# Mutating an antibody Fv against Spirosoma XisI

The target was the XisI protein from Spirosoma.

Target sequence: MDTKITTYSAIVTQWLDEFVTRMNGGRSSEYELIADETHHHYQVIRTGWRKDVFEYNVVFHFQIKPTGKVWLLVNNTDILVTDDLIERGIPALDIVIGFLPEFMRSYSGFAVA

Starting Fv, numbered sequentially along each chain: VH: EVQLVESGGGLVQPGGSLRLSCAASGFTFRIYAMSWVRQAPGKGLEWVATILDFVSRTYYLDSVKGRFTISRDSSKNTLYLQMNSLRAEDTAVYYCAPLYFDDKDYWGQGTLVTVSS VL: DIQMTQSPSSLSASVGDRVTITCKASQNIKNKVAWYQQKPGKAPKTLIYLASNLLTGVPSRFSGSGSGTDFTLTISSLQPEDFATYFCLQFYDTTETFGQGTKVEIK

The two are predicted to dock like this:
Amino acid sequence: MDTKITTYSAIVTQWLDEFVTRMNGGRSSEYELIADETHHHYQVIRTGWRKDVFEYNVVFHFQIKPTGKVWLLVNNTDILVTDDLIERGIPALDIVIGFLPEFMRSYSGFAVA
Amino acid sequence: EVQLVESGGGLVQPGGSLRLSCAASGFTFRIYAMSWVRQAPGKGLEWVATILDFVSRTYYLDSVKGRFTISRDSSKNTLYLQMNSLRAEDTAVYYCAPLYFDDKDYWGQGTLVTVSS
Amino acid sequence: DIQMTQSPSSLSASVGDRVTITCKASQNIKNKVAWYQQKPGKAPKTLIYLASNLLTGVPSRFSGSGSGTDFTLTISSLQPEDFATYFCLQFYDTTETFGQGTKVEIK
Repeated sequence: MDTKITTYSAIVTQWLDEFVTRMNGGRSSEYELIADETHHHYQVIRTGWRKDVFEYNVVFHFQIKPTGKVWLLVNNTDILVTDDLIERGIPALDIVIGFLPEFMRSYSGFAVA
Repeated sequence: EVQLVESGGGLVQPGGSLRLSCAASGFTFRIYAMSWVRQAPGKGLEWVATILDFVSRTYYLDSVKGRFTISRDSSKNTLYLQMNSLRAEDTAVYYCAPLYFDDKDYWGQGTLVTVSS
Repeated sequence: DIQMTQSPSSLSASVGDRVTITCKASQNIKNKVAWYQQKPGKAPKTLIYLASNLLTGVPSRFSGSGSGTDFTLTISSLQPEDFATYFCLQFYDTTETFGQGTKVEIK
């Protein structure tokens, strides 16, 4: 039983669900949480029409790898989500800023891999 | 086209304060880390400070800790260096540059800070 | 505190010469080295990052090598436009350190 993966999945999923709820404001469904509990991929997407243009954006993407590390693959917001995850109990050394080149990850204060 | 333009330099007395700005334009992608680098007249390059955009991380040269503050206003795509308690040894041309290098070189032309009594 | 010791501090060479500039780090920094060129009155220009990767548009006569503590910038055949000062930079951890520079003068 991977207790670390189960715990971190719950933290990430709850944070993302709270974000979706806030962004939709109780009236919209433009923001959606998509979770793959088999491979531990967790996304928030946004879909909607702006006049004649269909918009599709990945807002957040997390992957929890078999090592138990939480990889942040996409953050298309100004939110410092990693601070919130640390406050909720994911140690900084279990978080990887996955969209950074490897040589910059040591600057982040998070895990390199 | 990506451009970085430093401004806010000038003549200031020791103990004074100055705020440098670095306006970034032409980016089609997010710059994740920005640095201030300075060069005293006739001297080499010296790193001053770095800020990461996506996390609450700032790093400073030891001699400027507590006196200088690096910050970023993402709504204006502008990097700042607030310099307090200035000393004569802070006299330099100040450059902003991204920490990360893709396949292009991103350096501004610099702004001169002169600290003299 | 990672120190970068750059040598020589200056050199004179003729057009066509092979020029070698070295930096030594005070600890293992893997390949976290960049090299810069600066001409008088101009901002620095990045030549090489991660010890050996040339930026687009940098002439192929420039090359970088090394890992760990010892790093080298080589100009295989010096050209008149290569008159400049060269700096190495370490960016291994949360701080950055430049070498003191090497002034290359053309005879």

All structures here were modelled, and every effect on binding is a prediction untested by experiment.

## The heavy chain around target Tyr107 and Phe110

The first mutant, heavy L99Q, replaced a CDR-H3 leucine that lay against target Tyr107. It was inferior to the starting design by the score. No reliable pose emerged, but a polar amide was probably a poor substitute for leucine beside an aromatic ring.

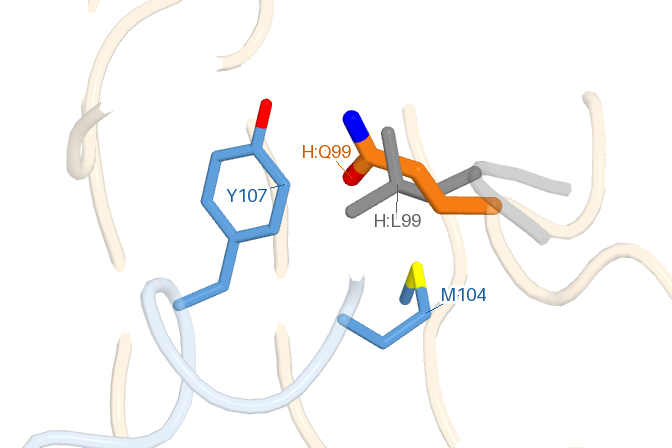
Heavy L99Q near target Met104 and Tyr107, with the old side chain gray, the new one orange and target residues blue. Here and below, any dashes link polar atoms that lie close in one sampled model; a bond that most other predictions lack is treated as absent in the text.

Heavy L52Y and L99K together changed that leucine and a second in CDR-H2, which touched target Tyr107 and Ser108. The modelled interaction got weaker, and the pose was uncertain. Either the added bulk or a partly buried charge could have been responsible.

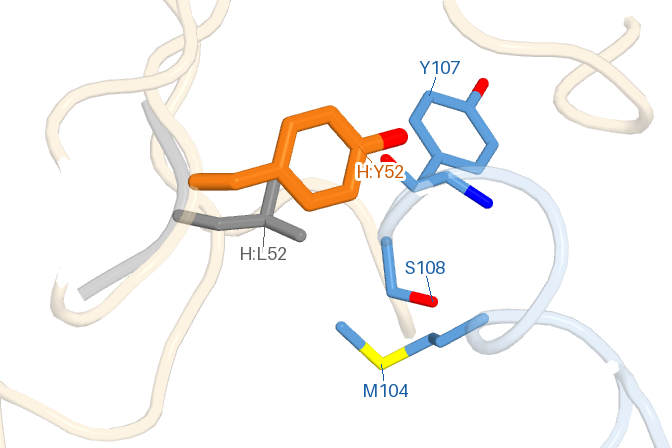
Heavy L52Y, laid onto the earlier pose, with target Met104, Tyr107 and Ser108.

Heavy V55N altered a valine resting on target Ile97 and Phe110. By the score it was inferior, leaving the starting design as the current lead. The asparagine could not be placed reliably; presumably this greasy patch offered little to compensate for desolvating an amide.

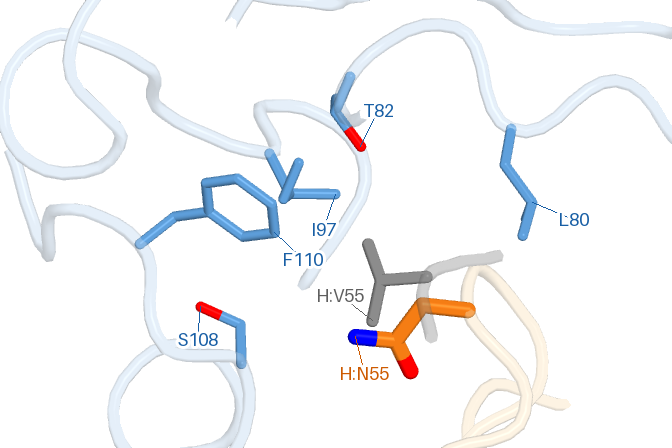
Heavy V55N among target Leu80, Ile97, Ser108 and Phe110.

## The light chain and the surrounding heavy loops

Light K32R exchanged a CDR-L1 lysine that formed a salt bridge with target Glu102 and leaned on Phe103. The modelled interaction became far stronger, and this mutant became the current lead. Arginine retained the Phe103 contact, although its salt bridge appeared only in later models. Its flat guanidinium group may have suited the aromatic ring better than lysine's amine did.

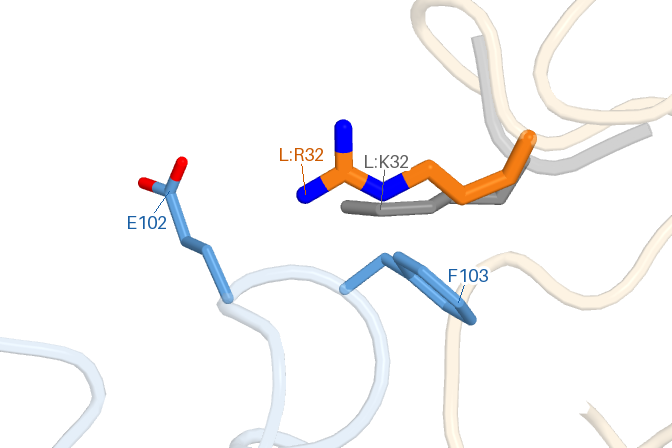
Light K32R beside target Glu102 and Phe103.

In CDR-L3, light T95F replaced a threonine whose backbone hydrogen-bonded to target Tyr107. The mutant proved inferior by the score. Phenylalanine found no lasting contact, so the bond was apparently given up for nothing in return.

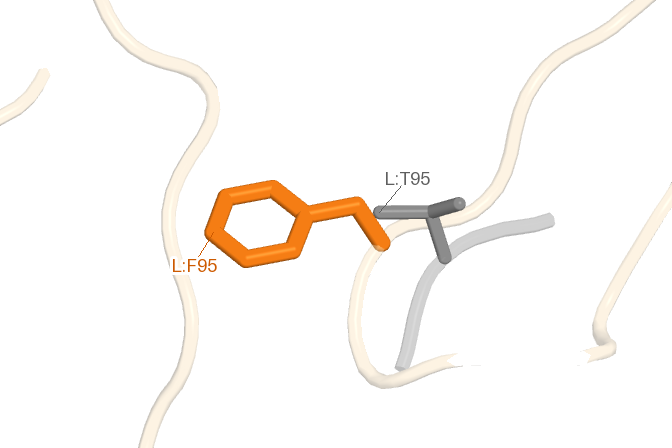
Light T95F, with no target residue near enough to draw.

The next mutant combined heavy R30N, heavy V55T and light F91S. Heavy Arg30 had hydrogen-bonded to the backbone of target Asn75 and Thr77, light Phe91 had touched target Phe103, and heavy Val55 faced the Ile97 patch. The modelled interaction got far weaker, with no dependable pose. Making two hydrophobic contact residues polar was a plausible cause, though no mutation could be singled out.

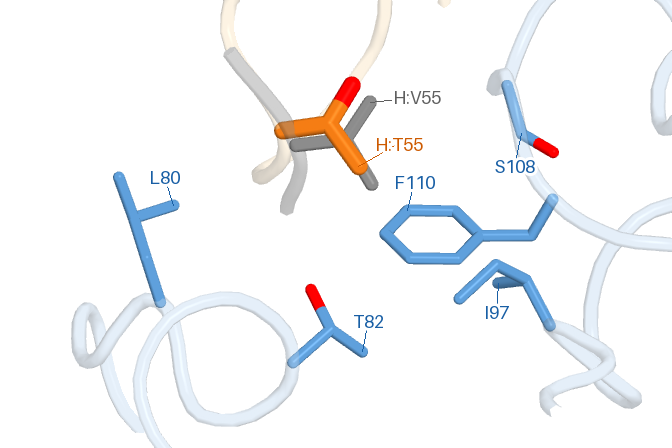
Heavy V55T, superimposed on the earlier pose, with target Leu80, Ile97 and Phe110.

Heavy F101Y added a hydroxyl to a CDR-H3 ring that had no persistent target contact. It was superior by the score and was carried forward. Tyrosine made no steady contact either, while heavy Phe54 gained one with target Ile97. The effect may have been indirect; the contacts did not explain it.

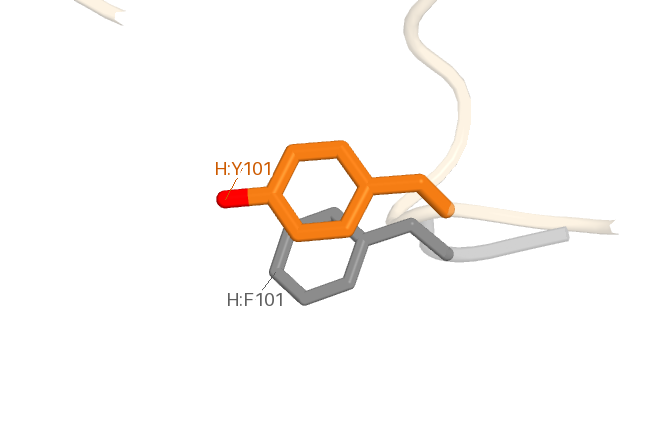
Heavy F101Y, with no target residue within drawing range.

Light T94M lengthened a CDR-L3 residue that only grazed target Ser106 and Tyr107. The result was a far weaker modelled interaction. Methionine reached Tyr107, as did a backbone hydrogen bond from light Tyr92, but heavy Leu52 and Tyr59 lost their packing against that ring, and heavy Leu99 left target Met104. The light chain seemed to gain at the heavy chain's expense.

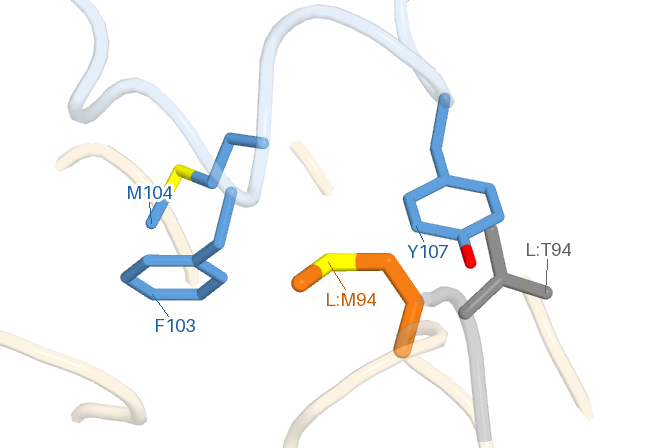
Light T94M, with the old binder laid onto the new pose, near target Phe103, Met104 and Tyr107.

## CDR-H2 and the loops around the target helix

Heavy L52H and S56H put histidines where leucine had met target Tyr107 and serine had met target Leu80. This pair was far inferior by the score and gave no trustworthy pose. Polar rings may have fitted poorly against those surfaces, though their separate effects were unknown.

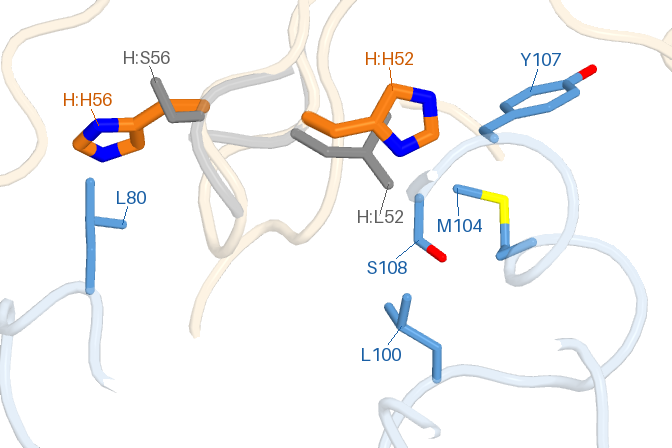
Heavy L52H and S56H with target Leu80, Leu100, Met104, Tyr107 and Ser108.

Heavy R57I came with light E96Q. The arginine had hydrogen-bonded to the backbone of target Ser108, and the glutamate had just brushed Tyr107. The modelled interaction weakened greatly, and the pose was unresolved. Isoleucine's side chain cannot donate that bond, which may have mattered, as may the loss of either charge.

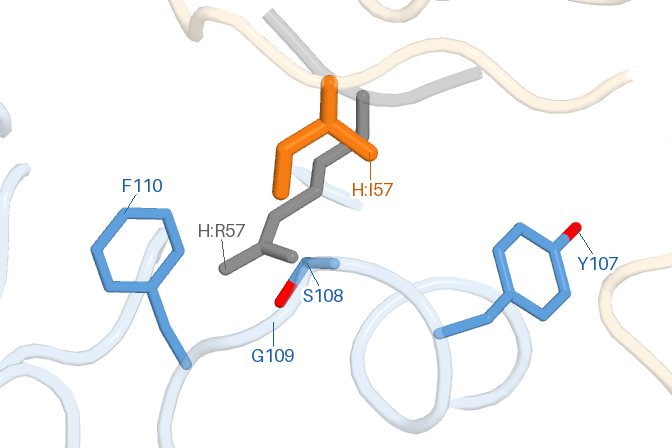
Heavy R57I beside target Tyr107, Ser108, Gly109 and Phe110.

Light R32K restored lysine where arginine now both paired with target Glu102 and lay against Phe103. By the score the reversion was far inferior, and it could not be positioned with confidence. Since both residues are positive, arginine's shape and bonding geometry probably mattered beyond its charge.

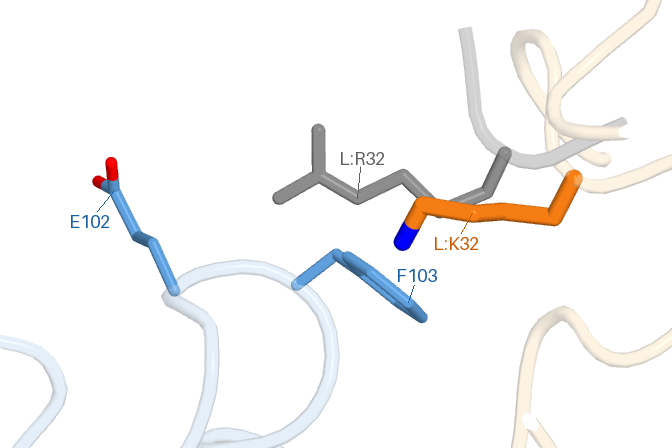
Light R32K with target Glu102 and Phe103.

One mutant changed all three heavy CDRs through A33L, F54V and Y100L. The alanine had scarcely reached target Met104, the phenylalanine had covered Ile97, Phe99 and Leu100, and the tyrosine had touched Pro101 and Phe103. The modelled interaction got stronger, and all three mutations entered the current lead.

Heavy Leu33 now pressed against target Met104 and Tyr107, contacts that heavy Leu99 gave up. The smaller heavy Val54 and Leu100 kept only target Phe99 and Phe103, respectively. Heavy Arg30 also gained a bond to the target Thr77 backbone, and heavy Leu52 reached Ser108. Better filling beside the helix was a likely contributor, though this mutant alone could not establish that.

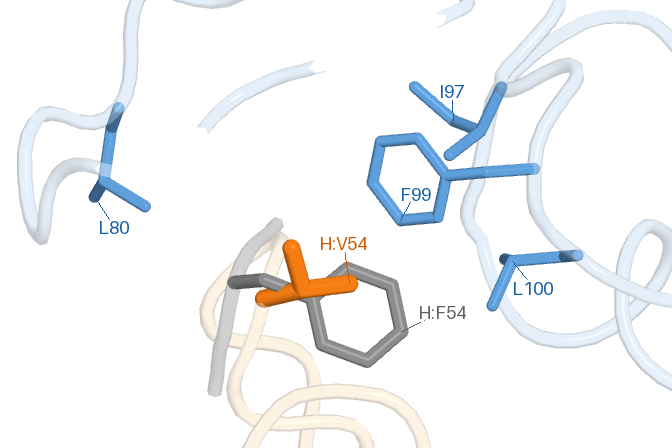
Heavy F54V near target Leu80, Ile97, Phe99 and Leu100.

Heavy D102E extended a CDR-H3 aspartate that had no stable contact with the target. The score was essentially unchanged, and the mutation was not kept. Heavy Tyr101 picked up target Pro101 and Met104, but the glutamate remained unengaged, which probably made its length unimportant.

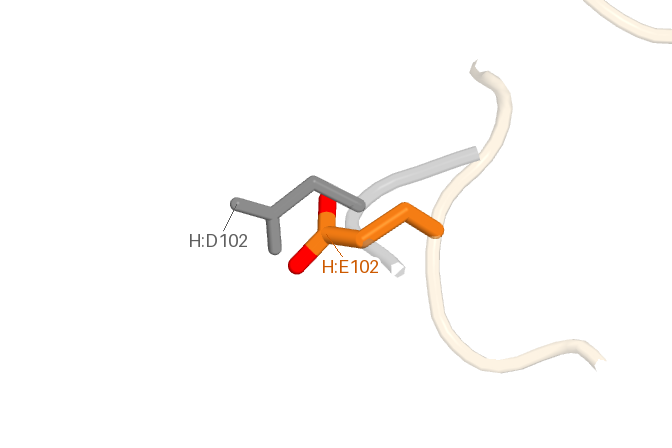
Heavy D102E, with no target residue close enough to show.

## CDR-H1 and CDR-H2 at target Met104

Heavy L33A shortened the leucine lying against target Met104 and Tyr107. It was inferior to the current lead by the score. Alanine kept only Met104. Heavy Leu99 returned to target Tyr107 and the light Tyr92 backbone bonded to Ser106, but hydrogen bonds from heavy Arg30 to Thr77 and light Phe91 to Tyr107 disappeared. This isolated reversion suggested that leucine's reach contributed in its own right.

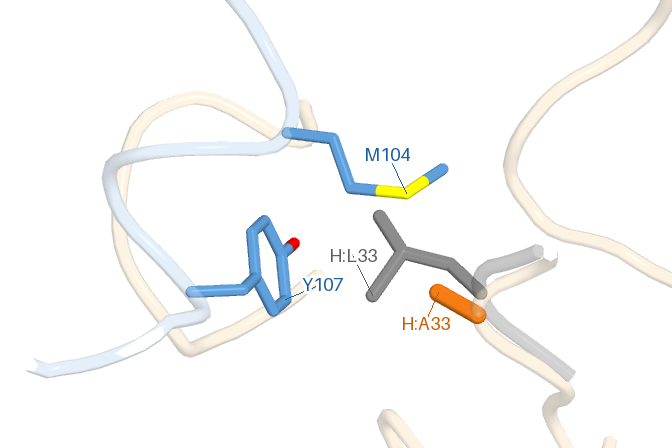
Heavy L33A beside target Met104 and Tyr107.

Heavy R30N and L52M changed the arginine bonded to the backbone of target Asn75 and Thr77, and the leucine touching target Leu100, Tyr107 and Ser108. Superior by the score, this mutant became the current lead. Asparagine made no lasting contact, whereas methionine kept leucine's partners and added Met104. Heavy Tyr32 settled onto target Phe99, Leu100 and Pro101, although heavy Ile31 lost Phe99 and light Phe91 lost its backbone bond to Tyr107. Improved central packing may have outweighed the lost bonds, but neither mutation was tested alone.

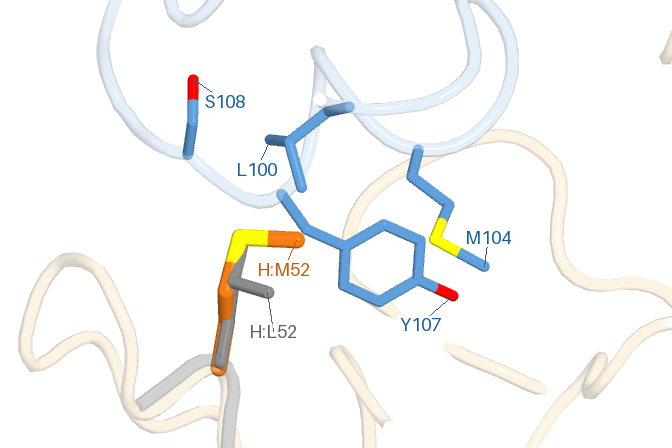
Heavy L52M among target Leu100, Met104, Tyr107 and Ser108.

Heavy M52L and V54F restored two original residues, replacing that methionine and a valine that only skimmed target Leu80, Phe99 and Leu100. The modelled interaction grew weaker. Phenylalanine lay against target Phe99 and Leu100, but leucine held only Tyr107, so the larger ring apparently failed to make up for the reduced packing at the helix.

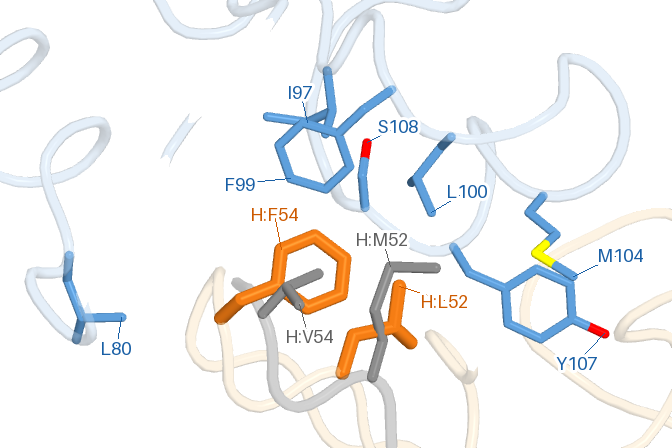
Heavy M52L and V54F with target Phe99, Leu100, Met104, Tyr107 and Ser108.

Heavy L33A was then made in the lead carrying heavy Met52, where Leu33 still touched target Met104 and Tyr107. This time it was far inferior by the score, and leucine stayed. Alanine held no steady contact at all, which may explain the larger penalty in this background.

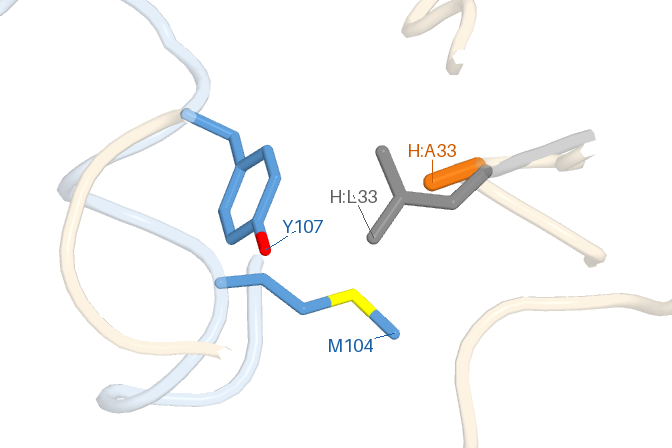
Heavy L33A with target Met104 and Tyr107.

## The interface as a whole

The best design carried light K32R and heavy R30N, A33L, L52M, F54V, Y100L and F101Y. It was far superior to the start by the score, and its interface was predicted with confidence.

Final sequence: VH: EVQLVESGGGLVQPGGSLRLSCAASGFTFNIYLMSWVRQAPGKGLEWVATIMDVVSRTYYLDSVKGRFTISRDSSKNTLYLQMNSLRAEDTAVYYCAPLLYDDKDYWGQGTLVTVSS VL: DIQMTQSPSSLSASVGDRVTITCKASQNIKNRVAWYQQKPGKAPKTLIYLASNLLTGVPSRFSGSGSGTDFTLTISSLQPEDFATYFCLQFYDTTETFGQGTKVEIK

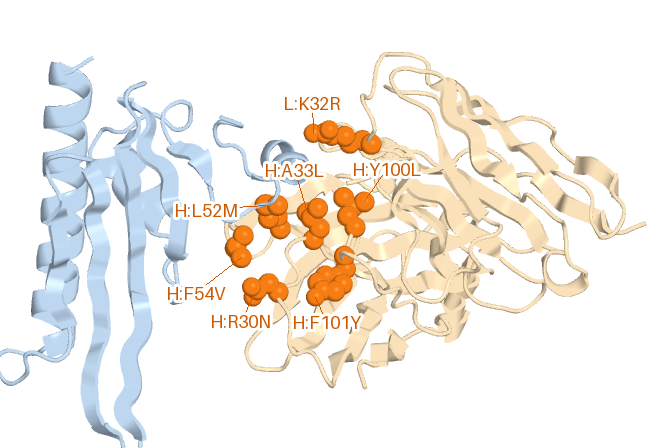
The final complex, with the target pale blue, the binder pale orange and side chains that differ from the start as orange spheres.

The predictions favored a binder that enclosed the target helix from Glu102 to Ser108 and covered the hydrophobic stretch before it. Target Met104 and Tyr107 were best matched by sizeable, nonpolar side chains: leucine at heavy 33 and, on less direct evidence, methionine at heavy 52. Target Glu102 and Phe103 favored arginine over lysine at light 32, with light Leu50 and Phe91 also against the ring. Heavy Tyr32 covered target Phe99 through Pro101, and a small hydrophobic valine at heavy 55 suited Ile97 and Phe110. Hydrogen bonds ran from heavy Arg57 and Tyr59 to the target backbone at Ser108 and Tyr107, and from the light Asp93 backbone and light Glu96 to Tyr107.

The predictions disfavored polar replacements at heavy 55 and 99, alanine at heavy 33, and the bulkier residues tried at light 94 and 95. Rings at heavy 52 and removal of heavy Arg57 also fared poorly, though both were tried only alongside other mutations.